Biochemist: The target is an abasic site processing protein from Alicyclobacillus, possibly just one domain.

Target sequence: MCGRFAITESWTEILKYYGIVESNYAFPSKYNIAPSTLIPGIITGTKGERRVGPFRWGLEPRAWNSAGPKPINARSEGLRQNRVFRNLVERRRALIPATGYFEWRKNDKQPFYIRVKSRPIFSFAGFYDTWVNDNGEKVNTCTIITVAPGSNIRLKSIHNRMPAILRGHQDERFWLDRSVTNIDDLLPIIEPFPEDDMIWFPVSKIVGNVINDSPECVQRIDR

Starting minibinder: NLRKLTKKEEREVEDLLGALDLAKYFLGEKLEMRAEGGTEEIERDIAFLRKKIKRLERKIEKIQN

Predicted starting complex, target first:
């Protein structure tokens, strides 16, 4: 499960990365973003414009409408077969900005901060649902797609899942292209990100407590 | 044997099948988590999901007779 990440770059740099010129929405730098919180998502509006806004991390699809689990992740291997996830992936894709994510090594619970080496900002591939519940309240939620690590042997030694990280602006544009509506065209671009362009290091166990939101959460401790 | 459904009934069954797919997905994830180290919360979630699946299956069967 990929359940913690960070956006440590300024909101100005995030907007610049995505080419978003006007936005009333702003997100502060955060070093320890947890499930069930509001996170930024980038989507394509009905006129083809790129938009950014808050989504609660923990998918609550309209069909579910229950006080049950709200998945923070969706496995890529199950998207084609799941009727609800398939429809959302085909119609309601989002990019989730990040500067890095955390995983806990299974054998000793050591947290690691994991980044893309070649760029400070990257996108998780995600999808969302938006609807109005019986109380008239807007439900606007998202989930992050995960993949098996594939040939990423070293990252697999930490954890057996990786978030789906898009390889660059070309794949980000494709993920947001509303004219692409067939899941068989979408799945090839959410393959595991190559570990040769990733860097990771151990961090303080303080990141385990979601209350801690300081630069210390992303500082390497193996020096 | 399944009876012929109206268009309204077909849409209702389609929605219920979607919810059933989700409940089975969540159950699979909780069962994996339990295998790696179960908690009281994980056990409550499993029980809830099993009950939800049975209820959804009964609703679908009622419509289809």
């Amino acid at each position: 499960m990929c359940g913690r990440f960070a956006i440590t770059e300024s909101w100005t740099e995030i907007l610049k990365y995505y080419g978003i010129v006007e936005s009333n929405y702003a997100f502060p730098s955060k070093y320890n973003i947890a499930p069930s919180t509001l996170i930024p998502g980038i989507i394509t509006g009905t006129k083809g414009e790129r938009r950014v806004g808050p989504f609660r991390w923990g998918l609550e699809p309209r069909a579910w409408n229950s006080a049950g689990p709200k998945p923070i992740n969706a496995r890529s291997e199950g998207l084609r077969q799941n009727r609800v996830f398939r429809n959302l992936v085909e119609r309601r894709r989002a990019l989730i900005p990040a500067t890095g994510y955390f995983e806990w090594r299974k054998n000793d619970k050591q947290p690691f901060y994991i980044r893309v080496k070649s760029r400070p900002i990257f996108s998780f591939a995600g999808f969302y649902d938006t609807w109005v519940n019986d109380n008239g309240e807007k439900v606007n939620t998202c989930t992050i797609i995960t993949v098996a690590p594939g040939s990423n042997i070293r990252l697999k030694s930490i954890h057996n899942r990786m978030p789906a990280i898009l390889r660059g602006h070309q794949d980000e544009r494709f993920w947001l292209d509303r004219s692409v509506t067939n899941i068989d065209d979408l799945l090839p671009i959410i393959e595991p990100f190559p570990e040769d362009d990733m860097i990771w290091f151990p961090v303080s166990k303080i990141v385990g407590n979601v209350i801690n939101d300081s630069p210390e959460c992303v500082q390497r401790i193996d020096r | 044997n399944l009876r012929k459904l109206t268009k309204k009934e077909e849409r209702e069954v389609e929605d219920l099948l979607g919810a059933l797919d989700l409940a089975k997905y969540f159950l699979g994830e909780k069962l994996e988590m339990r295998a790696e180290g179960g908690t009281e919360e994980i056990e409550r979630d499993i029980a809830f999901l099993r009950k939800k699946i049975k209820r959804l299956e009964r609703k679908i069967e009622k419509i289809q007779n």

Where does this 65-residue binder sit?

Structural biologist: Its first helix, supported by the second, lies against target loop residues Pro61, Trp64, Pro69 and Pro71 and helical Val84 and Phe85. Beside this nonpolar surface, target Arg75 and Arg83 pair with binder glutamates. All structures and binding effects here are computed, not measured.

Biochemist: Does L22I loosen the binder's hold?

Structural biologist: Yes, the predicted hold is reduced. Binder Leu22, in the first helix, nestles against target Pro61, Trp64, Val84 and Phe85. Isoleucine branches nearer the backbone and may fit differently, but this variant has no reliable pose to inspect.

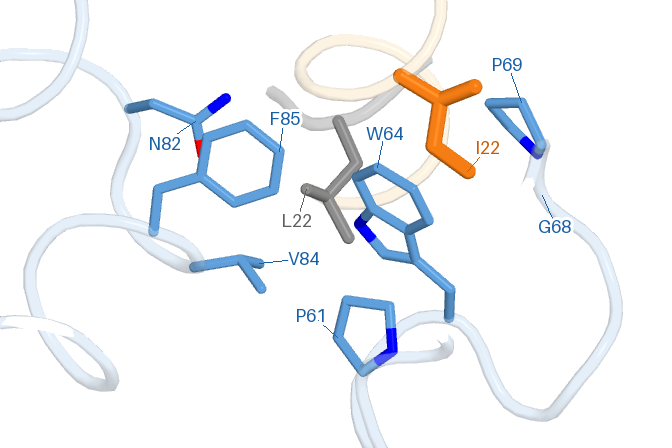
L22I near target Pro61, Trp64, Val84 and Phe85, with the old side chain gray, the new one orange and target residues blue. Here and below, any dashes link polar atoms that lie close in one sampled model; the text goes by what most predictions agree on, which may be fewer bonds.

Biochemist: Predict the consequence of L17F for target engagement.

Structural biologist: Probably weaker engagement. Binder Leu17 rests against target Arg83. A rigid ring may be awkward there, though the variant cannot be placed with confidence.

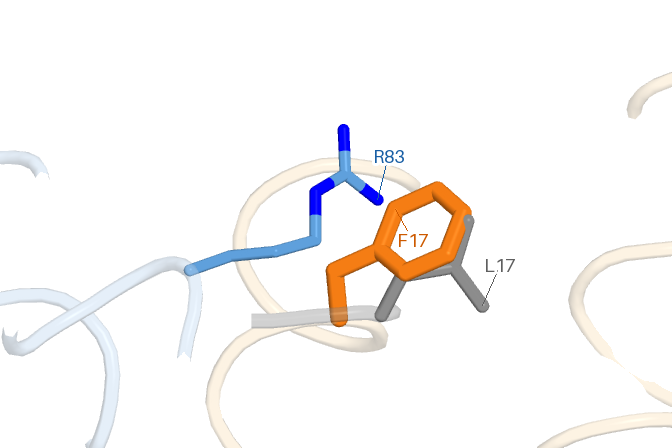
L17F beside target Arg83.

Biochemist: Does Y25I strengthen the hold?

Structural biologist: Yes, predicted binding strengthens, making this the baseline for comparison. Binder Tyr25 touches target Phe85 and hydrogen-bonds to the Arg75 backbone; isoleucine meets target Asn82 instead. Binder Asp15 gains a salt bridge to target Arg62 and binder Ala19 reaches target Ala63 and Trp64, while binder Leu22 leaves target Val84. The benefit may come from the helix resettling.

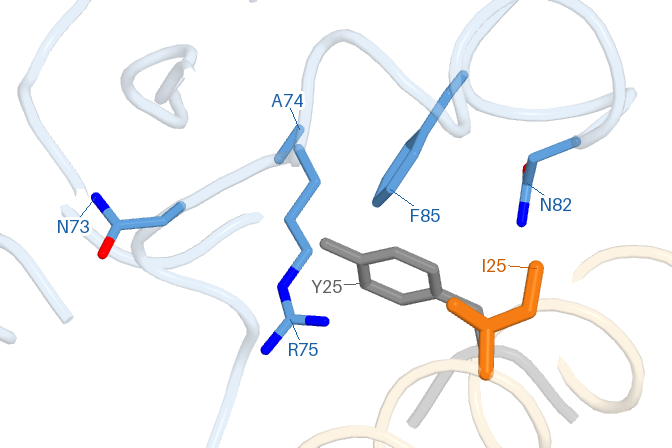
Y25I with target Arg75, Asn82 and Phe85.

Biochemist: Does L16Q improve complementarity at the interface?

Structural biologist: No, modelled binding worsens. Binder Leu16 covers target Ala63, which glutamine only grazes, and binder Asp21 loses a hydrogen bond to target Asn82. A polar amide is presumably a poorer partner for alanine's methyl group.

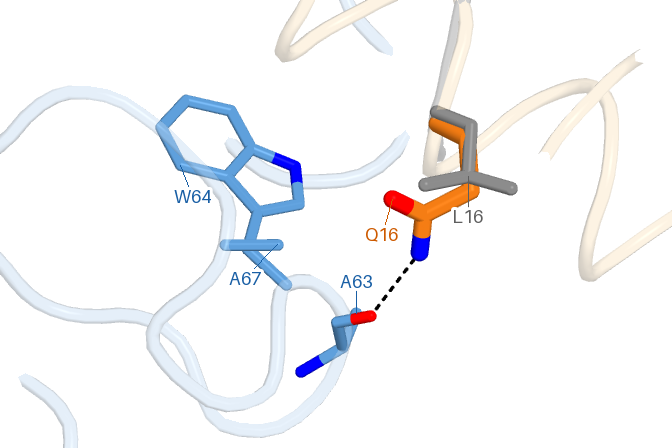
L16Q near target Ala63 and Trp64, with the old binder overlaid on the new pose.

Biochemist: How would binding shift with E29F?

Structural biologist: It would likely weaken greatly. Binder Glu29, further along the first helix, lies against target Arg75 and forms a salt bridge with it. No dependable pose emerges with phenylalanine, plausibly because the complementary charge is gone.

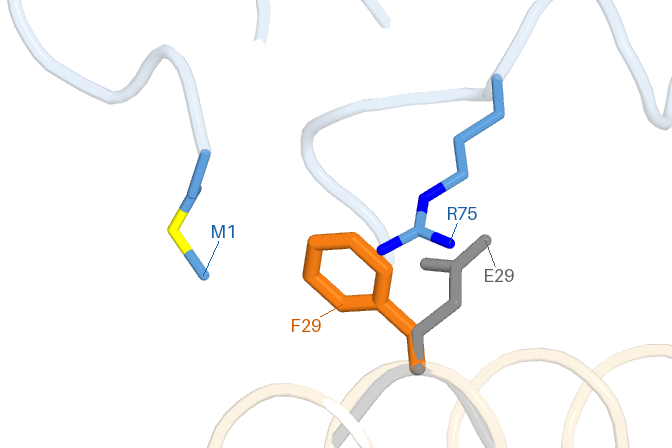
E29F overlaid on the earlier pose, near target Met1 and Arg75.

Biochemist: Does E29D reduce the hold?

Structural biologist: Yes, the computed hold is weaker. Aspartate keeps the salt bridge to target Arg75 but loses the packing against it, suggesting that glutamate's length matters alongside its charge.

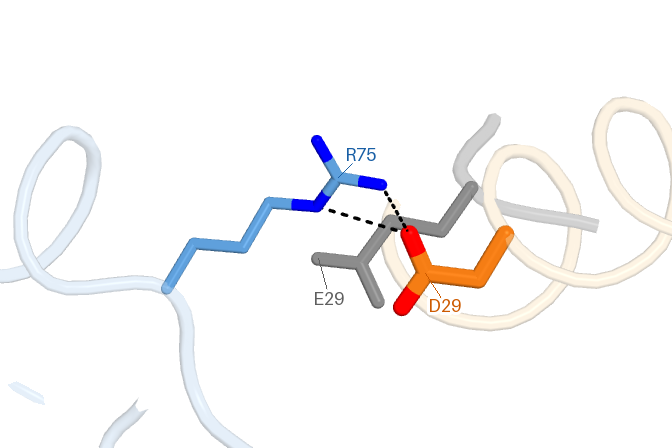
E29D beside target Arg75.

Biochemist: What do you predict for engagement with A19I?

Structural biologist: Probably much weaker engagement. Binder Ala19 sits against target Ala63 and Trp64, where a larger side chain may not fit. That remains an inference, since the variant's placement is uncertain.

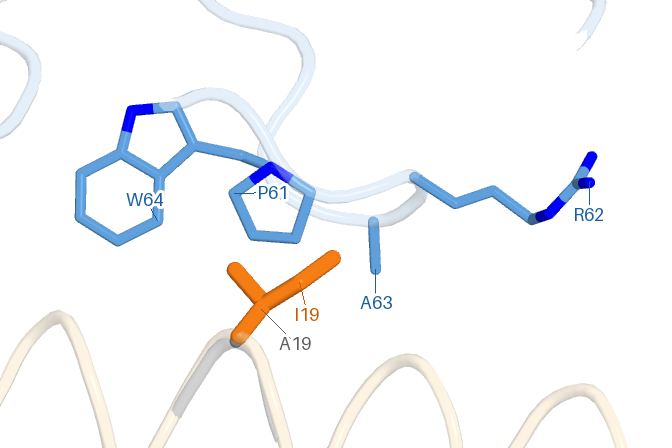
A19I overlaid on the earlier pose, near target Ala63 and Trp64.

Biochemist: Does F48V strengthen binding?

Structural biologist: Yes, it is predicted to, and it joins Y25I in the baseline. Binder Phe48, in the second helix, contacts target Gly68 and Pro69; valine keeps only Pro69. Binder Leu49 now reaches that proline too, although binder Asp21 loses its hydrogen bond to target Asn82. Less bulk may let the helix settle against the loop.

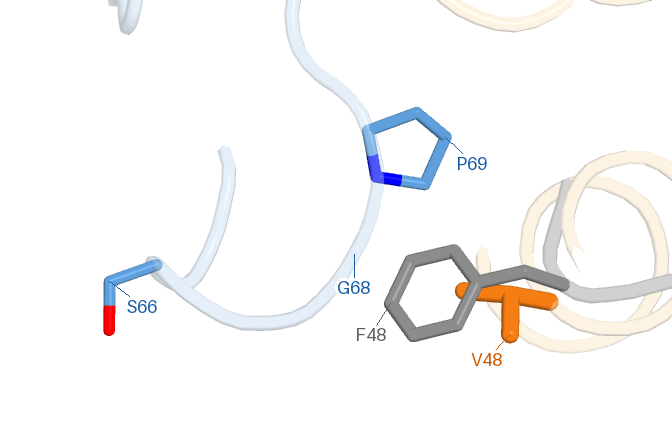
F48V with target Gly68 and Pro69.

Biochemist: On this baseline, does L22I improve complementarity?

Structural biologist: Yes, predicted binding improves, and the substitution is kept. Isoleucine retains leucine's contacts with target Pro61, Trp64, Pro71 and Phe85 and adds Val84, though binder Asp15 loses its salt bridge to target Arg62. The same substitution fares worse without Y25I and F48V, so its value appears to depend on the surrounding fit.

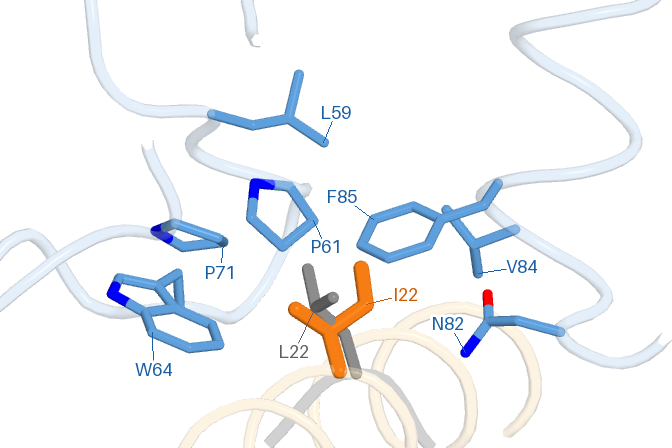
L22I among target Pro61, Trp64, Pro71, Val84 and Phe85.

Biochemist: How would binding shift with I22M?

Structural biologist: It would likely weaken sharply. Methionine touches the same target residues, but binder Glu14 loses its salt bridge to target Arg83, and binder Asp15 and Leu16 leave target Arg62 and Ala63. The longer side chain may displace the early part of the helix.

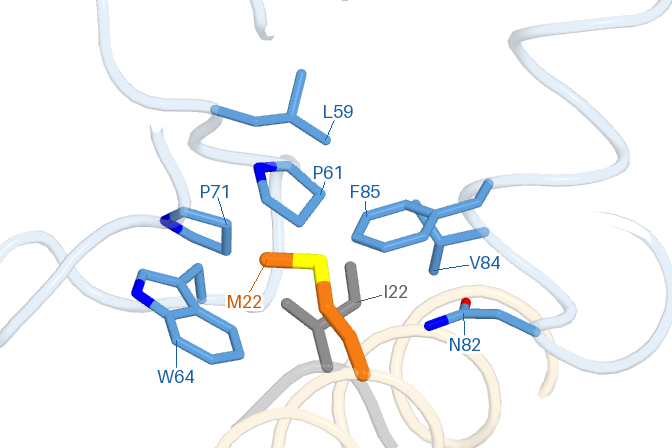
I22M among target Pro61, Trp64, Pro71, Val84 and Phe85.

Biochemist: Does L17K/I25Y/F26V loosen the hold?

Structural biologist: No, the predicted hold becomes firmer, and all three enter the baseline. Binder Leu17 has no steady contact by now, and lysine only brushes target Arg83. Restored binder Tyr25 trades target Asn82 for Pro71, Phe85 and a hydrogen bond to the Arg75 backbone. Binder Val26 keeps phenylalanine's contacts with target Pro69 and Pro71 but gives up Trp64 and Lys70.

Binder Lys30 also reaches target Pro69 as binder Val48 leaves it, and binder Leu49 leaves target Trp64. The smaller valine may help accommodate the neighbouring tyrosine, but no substitution can be credited alone.

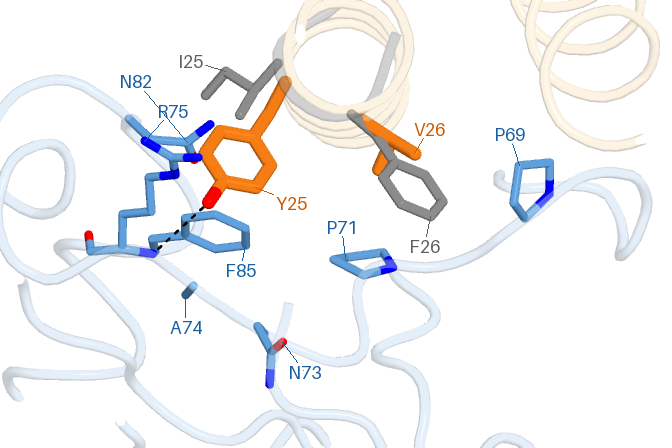
I25Y/F26V with target Pro69, Pro71, Arg75 and Phe85.

Biochemist: Predict the consequence of D15F for engagement.

Structural biologist: Probably far weaker engagement. Binder Asp15 lies against target Arg62, whereas phenylalanine meets target Ala63, which binder Leu16 loses. Binder Tyr25 gains contacts with target Asn73 and Arg75, apparently too little to offset that rearrangement and the removal of an acid beside arginine.

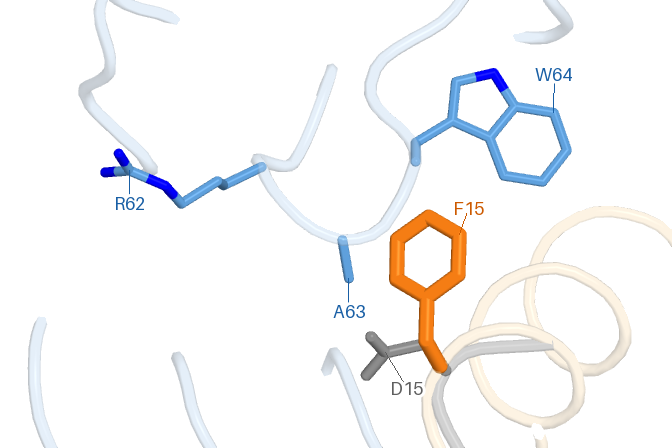
D15F near target Arg62 and Ala63, with the old binder overlaid on the new pose.

Biochemist: Does A19Y strengthen the hold?

Structural biologist: No, computed binding gets much weaker. Tyrosine still touches target Ala63 and Trp64 and adds a hydrogen bond to the Ala63 backbone, while binder Tyr25 gains contacts with target Asn73 and Arg75. However, binder Asp15, Leu16 and Ala23 lose target Arg62, Ala63 and Trp64, respectively. As with isoleucine here, bulk probably prevents a close approach.

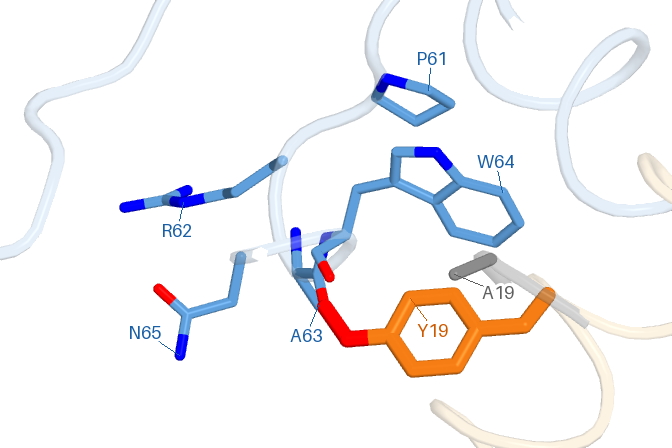
A19Y with target Arg62, Ala63 and Trp64.

Biochemist: Does E36W/K52L/L56I improve complementarity?

Structural biologist: No, modelled binding worsens. Binder Glu36 skims target Lys106 and Asn160, while tryptophan settles against Lys106. In the second helix, binder Lys52 hydrogen-bonds to the backbone of target Trp64 and Ala67; leucine touches target Trp64 and Ser66 but cannot make those bonds. Binder Ile56 loses leucine's faint contact with target Ala63.

Elsewhere, binder Leu49 and Arg55 gain target Trp64 and Asn65, while binder Glu14 and Ala19 lose target Arg83 and Trp64. Losing lysine's hydrogen bonds is a plausible cost, but this variant does not isolate it.

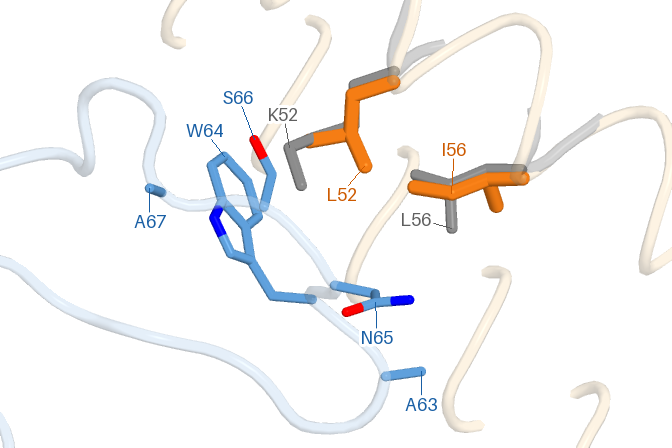
K52L/L56I with target Ala63, Trp64, Ser66 and Ala67.

Biochemist: How would binding shift with A19V/A23F/K52W?

Structural biologist: It would likely weaken severely. Binder Ala19, Ala23 and Lys52 all contact target Trp64, and enlarging them together leaves no trustworthy pose. Crowding and the loss of lysine's hydrogen bonds could both contribute.

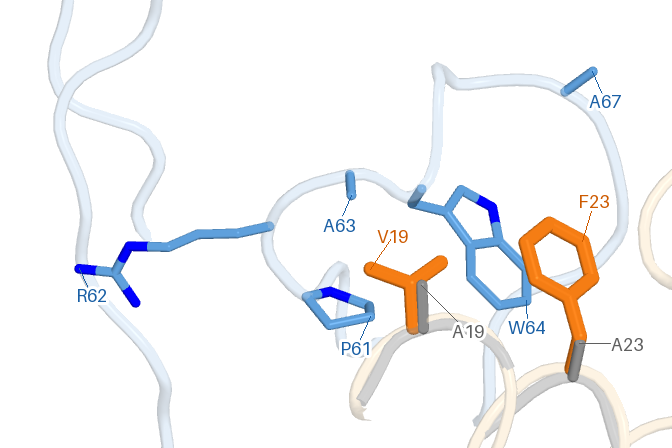
A19V/A23F overlaid on the earlier pose, near target Ala63 and Trp64.

Biochemist: Does D45E reduce the hold?

Structural biologist: Yes, the predicted hold is greatly reduced. Binder Asp45, in the second helix, touches target Pro69, while glutamate finds no lasting partner. Binder Lys17 and Asp21 gain contacts with target Arg83, but binder Asp15, Leu16 and Lys30 lose target Arg62, Ala63 and Pro69. The contacts do not explain why one extra methylene changes so much.

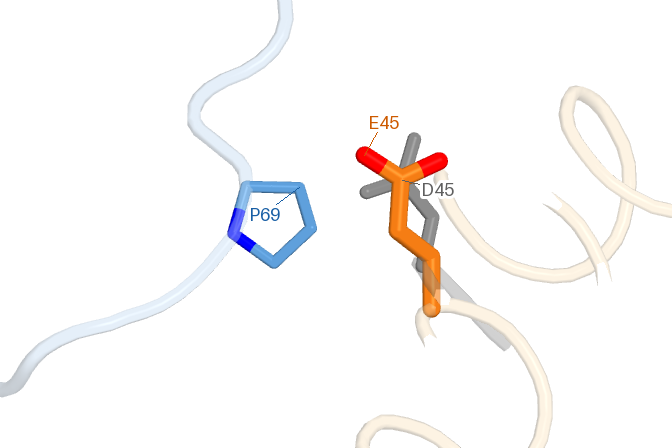
D45E beside target Pro69.

Biochemist: Which design ranks highest overall?

Structural biologist: The one carrying L17K/L22I/F26V/F48V, with binder Tyr25 as at the start. Its predicted binding is far better than the starting design's, and its interface is modelled with confidence.

Final sequence: NLRKLTKKEEREVEDLKGALDIAKYVLGEKLEMRAEGGTEEIERDIAVLRKKIKRLERKIEKIQN

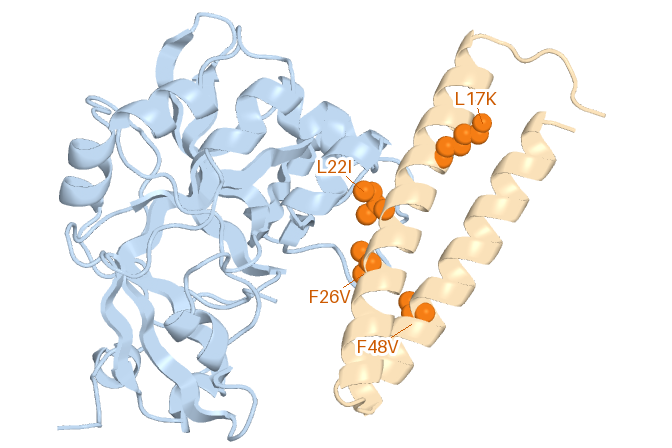
The final complex, with the target pale blue, the binder pale orange and side chains that differ from the start as orange spheres.

Biochemist: What does this target want from a binder?

Structural biologist: The predictions favor a closely fitted nonpolar centre. Binder Ile22, given the accompanying substitutions, spans target Pro61, Trp64, Pro71, Val84 and Phe85. Small binder Ala19 and Ala23 lie against target Trp64, and nonpolar binder Leu16 covers target Ala63. On the binder, valine is preferred to phenylalanine at 48, and Tyr25 does well alongside Val26 and Lys17.

Around that centre, they favor binder acids facing target arginines: Glu14 and Asp21 at Arg83, Asp15 at Arg62, and Glu29 and Glu32 at Arg75. The preferred binder also keeps Lys52 bonded to the target loop's backbone and short Asp45 beside target Pro69.

They disfavor bulk at binder position 19, methionine at 22, phenylalanine at 15, 17 or 29, glutamine at 16, and changing the acid's length at 29 or 45. A new local contact may be worth little if neighbouring residues lose theirs.